Researcher: A glutamate on one helix of our target, a Gp49-like PF05973 family protein from Selenomonas, sits between two of the starting nanobody's binding loops.

The target sequence is: MNPVYEILMTEEVDDYIASLDEHAMTNKEAKQQLKRLYYQLELLEQLGTRAPKKICRYLRDDLWELRPGDDRIIFFVWQNGTIVLLHTFSKKSQKTPVQEIRTALRKKQQWEKDFSSR

The starting nanobody is: QVQLQESGGGLVQAGGSLRLSCAASGYTLSIHPVGWYRQAPGKEREFVAAISPKGATNYADSVKGRFTISRDNAKNTVYLQMNSLKPEDTAVYYCAALSYITGEWSYWGQGTQVTVSS

How do they meet?

Modeller: All structures and binding effects here are computed estimates, untested by experiment. Numbering runs sequentially along each chain, without an antibody scheme. That glutamate, target E42, touches binder H32 in CDR1 and hydrogen-bonds with S99 and the backbone of Y100 and I101 in CDR3. In CDR2, binder P53 rests on target Y38, and binder K54 reaches a neighbouring helix.

Researcher: What does Y100L do in CDR3?

Modeller: It brings a large predicted loss. The tyrosine lies against target Y38 and Y39, whereas the leucine mutant has no reliable placement. Leucine is hydrophobic, but probably cannot replace a broad aromatic face.

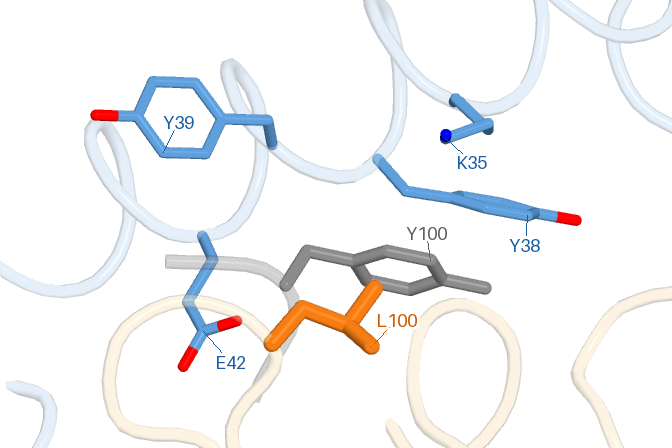
Y100L is shown with the old side chain gray, the new one orange, and target K35, Y38, Y39 and E42 blue. Throughout, dashed lines are the polar contacts of just the one model drawn; the text counts only contacts that most of the models share.

Researcher: And Y100E?

Modeller: That mutant is far less likely to bind, by the model, and its position is also uncertain. Removing the ring and bringing negative charge near target E42 could both hurt.

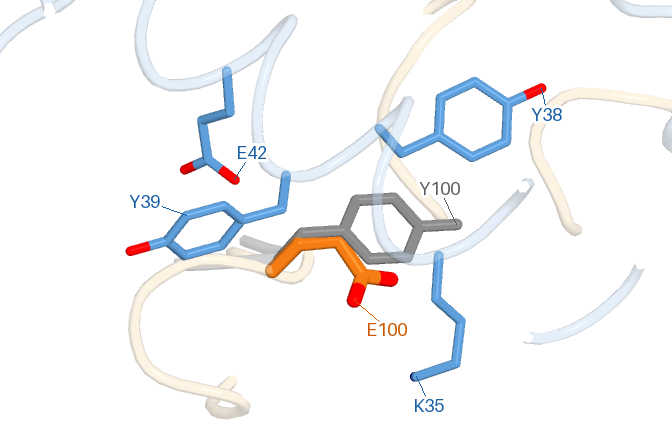
Y100E is shown with target Y38, Y39 and E42.

Researcher: What about T28N in CDR1?

Modeller: The prediction hardly moves. Threonine's hydrogen bond to the target's I7 backbone gives way to glancing contact with target E6 and E45. Binder I31 loses contact with target Y38, while binder Y107 gains a hydrogen bond to the target's M1 backbone, perhaps compensating.

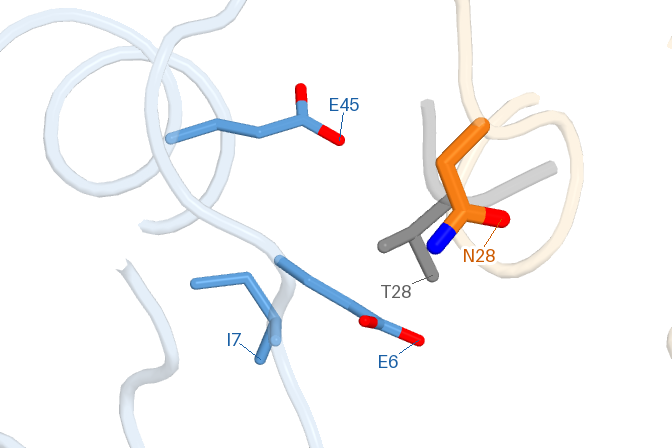
T28N is shown with target E6, I7 and E45.

Researcher: How does I101L fare in CDR3?

Modeller: It is about as likely to bind, by the model. Leucine covers the same target residues, Y39, E42 and L43, and keeps the backbone hydrogen bond, so either aliphatic shape seems to fit. The start remains the running best.

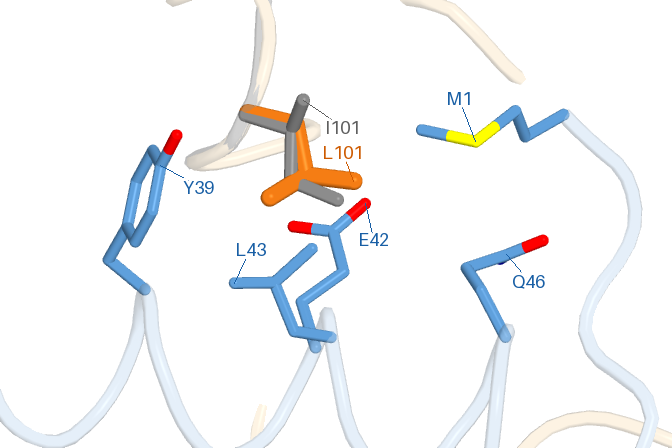
I101L is shown with target Y39, E42 and L43.

Researcher: And G103D, further along that loop?

Modeller: This is a predicted gain, and it becomes the running best. Glycine has no steady contact, while aspartate forms a salt bridge with target K35. Pairing opposite charges plausibly extends the interface without sacrificing an existing contact.

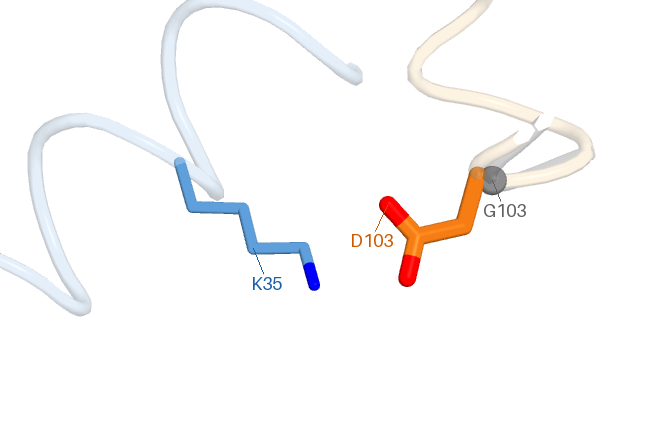
G103D is shown with target K35.

Researcher: What happens with Y107A, at the end of CDR3?

Modeller: There is little predicted change, so it is not kept. Tyrosine only brushes target M1, P3, E42 and Q46, and alanine brushes just M1. This ring apparently contributes little.

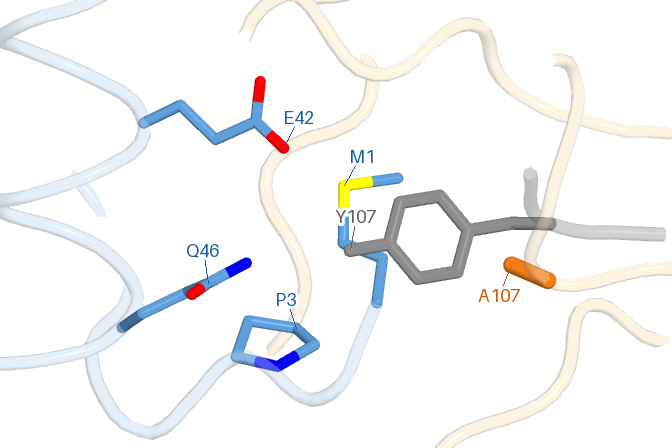
Y107A is shown with target M1, P3, E42 and Q46.

Researcher: What about Y100W?

Modeller: The mutant is more likely to bind, by the model, and is the new running best. Tryptophan keeps the contact with target Y38 and the backbone hydrogen bond to target E42, but no longer rests on target Y39. Those contacts alone don't explain the gain, though the larger ring may cover Y38 better.

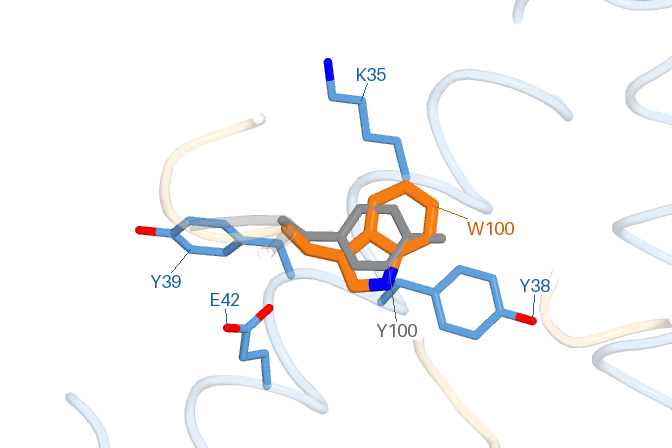
Y100W is shown with target Y38, Y39 and E42.

Researcher: And K54T in CDR2?

Modeller: A predicted loss, so lysine stays. It forms a salt bridge with target D14 and stretches along target I17, A18 and D21. Threonine reaches only D21, with a hydrogen bond, so the missing length and charge probably matter. Meanwhile, target E45 gains a backbone hydrogen bond from binder T28 but loses its packing against binder H32.

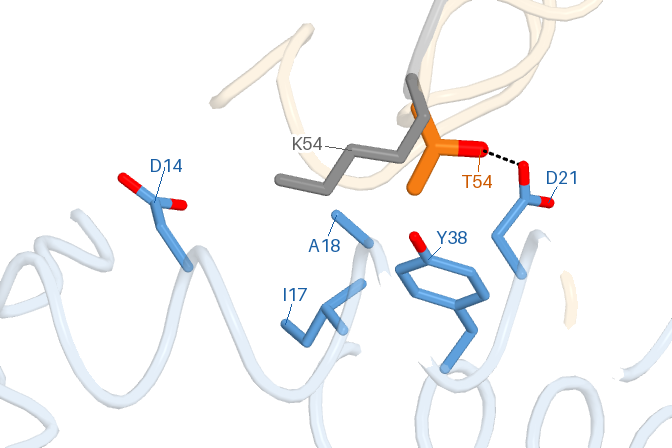
K54T is shown with target D14, I17, A18 and D21.

Researcher: What if Y27M in CDR1 comes with L98I in CDR3?

Modeller: The prediction stays about level, and neither is kept. Binder position 27 grazes the target before and after, and 98 has no steady contact. New hydrogen bonds link binder T28 to target I7 and E45, and binder Y107 to target E42, without evident benefit.

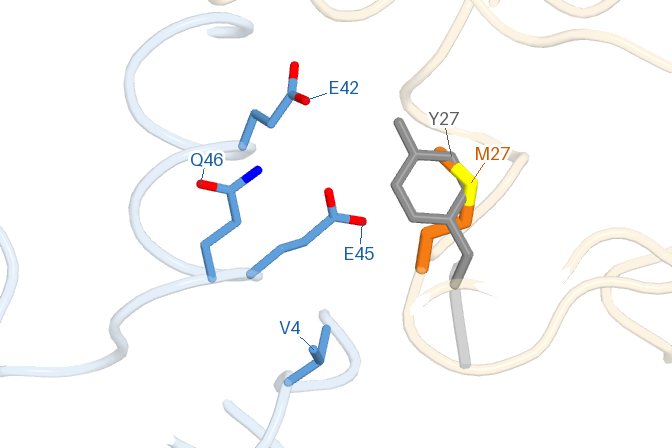
Y27M is shown with target V4, E42 and E45.

Researcher: How about S99D with W100Q in CDR3?

Modeller: Together they give a large predicted loss, with no dependable binding arrangement. An acid replaces the serine that bonds to target E42, and the ring against target Y38 disappears. Either could be responsible.

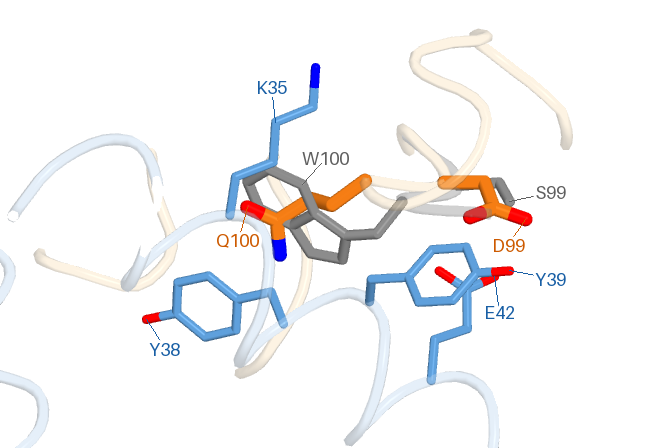
S99D and W100Q are laid onto the earlier design's pose, beside target Y38, Y39 and E42.

Researcher: And I31Y in CDR1 with S99I?

Modeller: By the model, this mutant is far less likely to bind, and it cannot be placed confidently. Binder I31 normally nestles against target Y38, L41 and E45, where tyrosine may be too bulky. Isoleucine at 99 also lacks serine's hydroxyl for target E42. The effects cannot be separated.

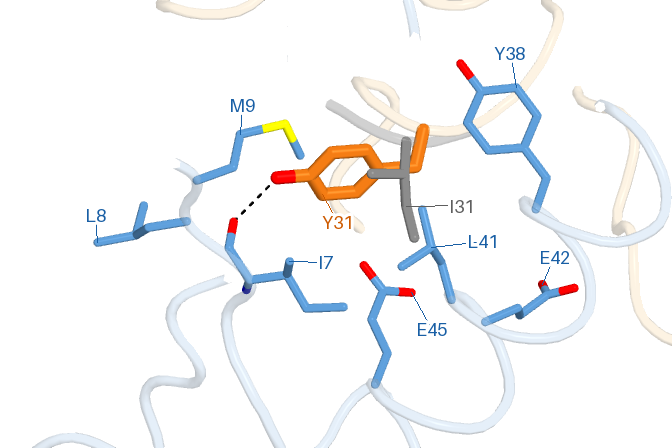
I31Y is shown with target Y38, L41, E42 and E45.

Researcher: What do S99F and I101F do together?

Modeller: The predicted loss is large. Binder F101 keeps isoleucine's contacts and adds target M1, but F99 only skims target M1 and E42, without serine's hydrogen bond. Binder H32 stops packing against target E45, while binder S52 bonds to target D21 and binder W100 leans on target E42. Losing serine is a plausible cause, though this pair doesn't isolate it.

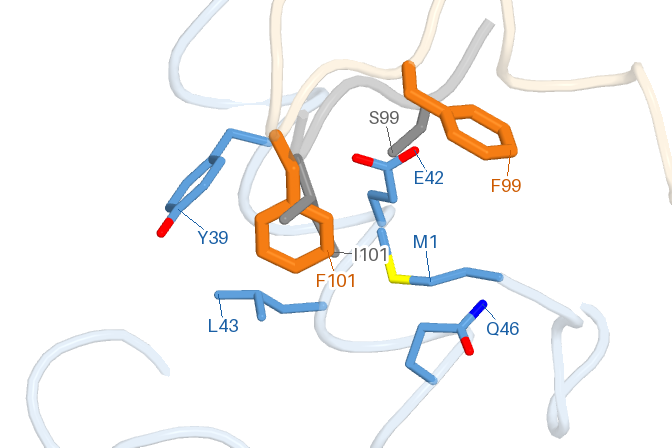
S99F and I101F are shown with target M1, Y39, E42 and L43.

Researcher: And S99E alone?

Modeller: It is much less likely to bind, by the model. The hydrogen bond to target E42 is replaced by neighbouring negative charges, which presumably repel. Binder H32, S52 and W100 change contacts as in the previous mutant, suggesting that bulk at 99 also disturbs the fit.

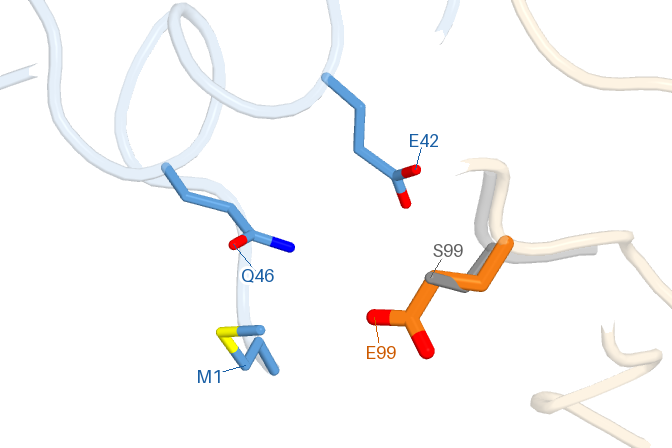
S99E is shown with target M1, E42 and Q46.

Researcher: What does T28A do in CDR1?

Modeller: It makes no clear predicted difference and is not kept. In the running best, threonine only lightly touches target Y5, E6, I7 and E45. Alanine still grazes E45, so little seems to be given up.

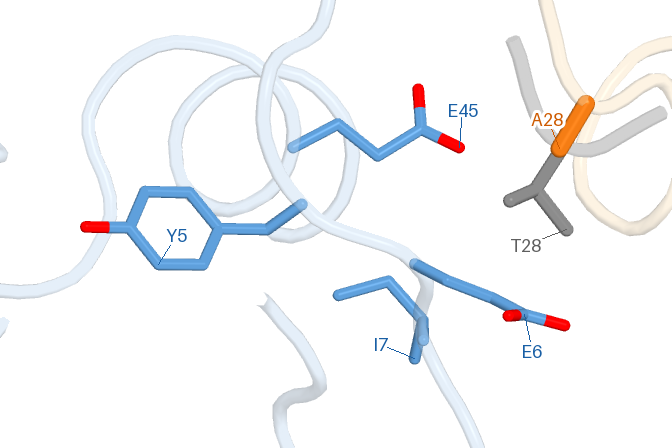
T28A is shown with target Y5, E6, I7 and E45.

Researcher: And T28A together with A56R in CDR2?

Modeller: That is a predicted gain, and both enter the running best. Binder A28 again just grazes target E45. At 56, where alanine has no steady contact, arginine lies against target D21 and M25 and forms salt bridges with target D21 and E22. Since T28A alone is neutral, the credit probably goes to this long, positive side chain reaching an acidic patch.

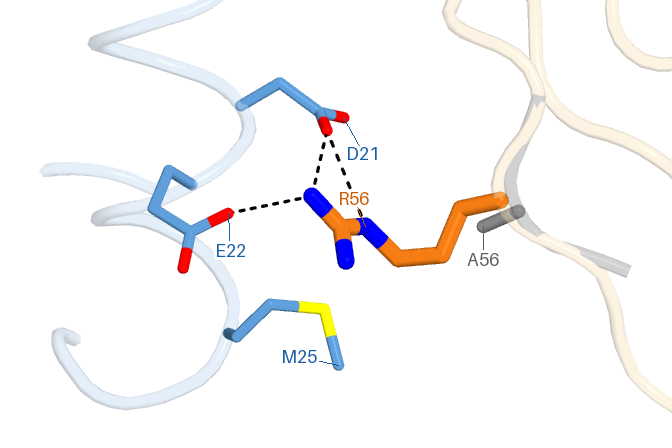
A56R is shown with target D21, E22 and M25.

Researcher: What about A28Y with S106A in CDR3?

Modeller: The mutant is more likely to bind, by the model, and becomes the running best. Tyrosine settles against target Y5 and E6, which alanine doesn't reach, while neither residue at 106 makes steady contact. The added ring surface is a plausible explanation, but neither mutation appears alone.

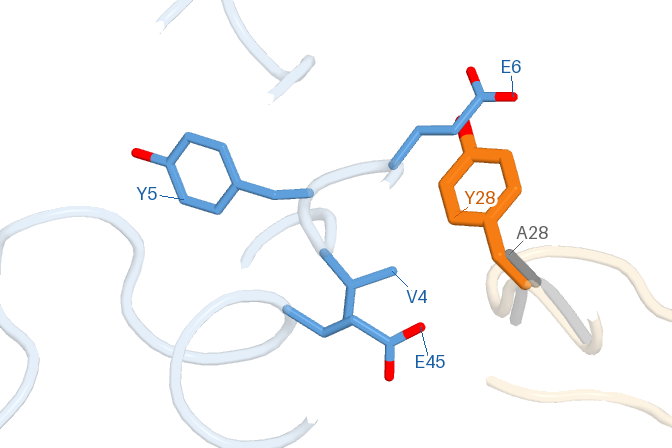
A28Y is shown with target V4, Y5, E6 and E45.

Researcher: How does S99P fare?

Modeller: It causes a large predicted loss and leaves no trustworthy placement, so serine stays. Proline has no hydroxyl to offer target E42, and its rigid ring may distort the adjoining backbone that also bonds there.

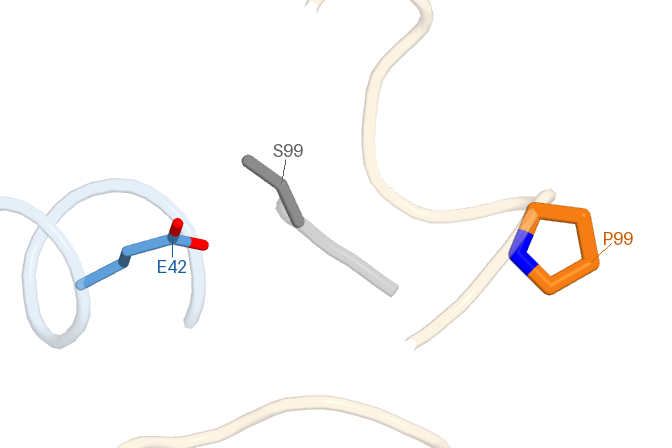
S99P is laid onto the earlier design's pose, beside target E42.

Researcher: Which design is best overall?

Modeller: The one carrying T28Y, A56R, Y100W, G103D and S106A. By the model, it is far more likely to bind than the start, and its interface is confidently predicted.

Its sequence is: QVQLQESGGGLVQAGGSLRLSCAASGYYLSIHPVGWYRQAPGKEREFVAAISPKGRTNYADSVKGRFTISRDNAKNTVYLQMNSLKPEDTAVYYCAALSWITDEWAYWGQGTQVTVSS

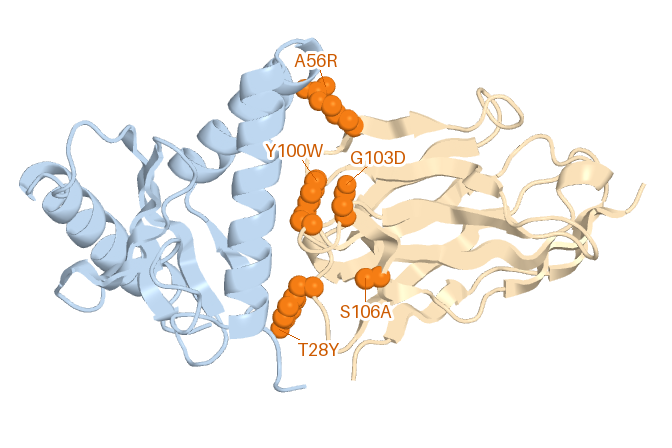
The final complex has the target pale blue, the binder pale orange, and side chains differing from the start as orange spheres.

Researcher: So what does this target want from a binder?

Modeller: The predictions favor surrounding target E42 with binder H32, a small hydrogen-bonding serine at 99, and the backbone of 100 and 101. Beside that, target Y38, Y39, L41 and L43 suit hydrophobic cover: binder I31 and P53, an aromatic at 100, preferably tryptophan, and isoleucine or leucine at 101.

Further out, they favor long, positive side chains at binder 54 and 56, facing target D14 and D21, and possibly tyrosine at 28. Aspartate at binder 103 is favored too, although its salt bridge to target K35, like that of binder R56 to target E22, is not among the final design's steady contacts.

They argue against trading away the ring at 100, shortening K54 to threonine, or putting acidic, bulky or proline residues at 99.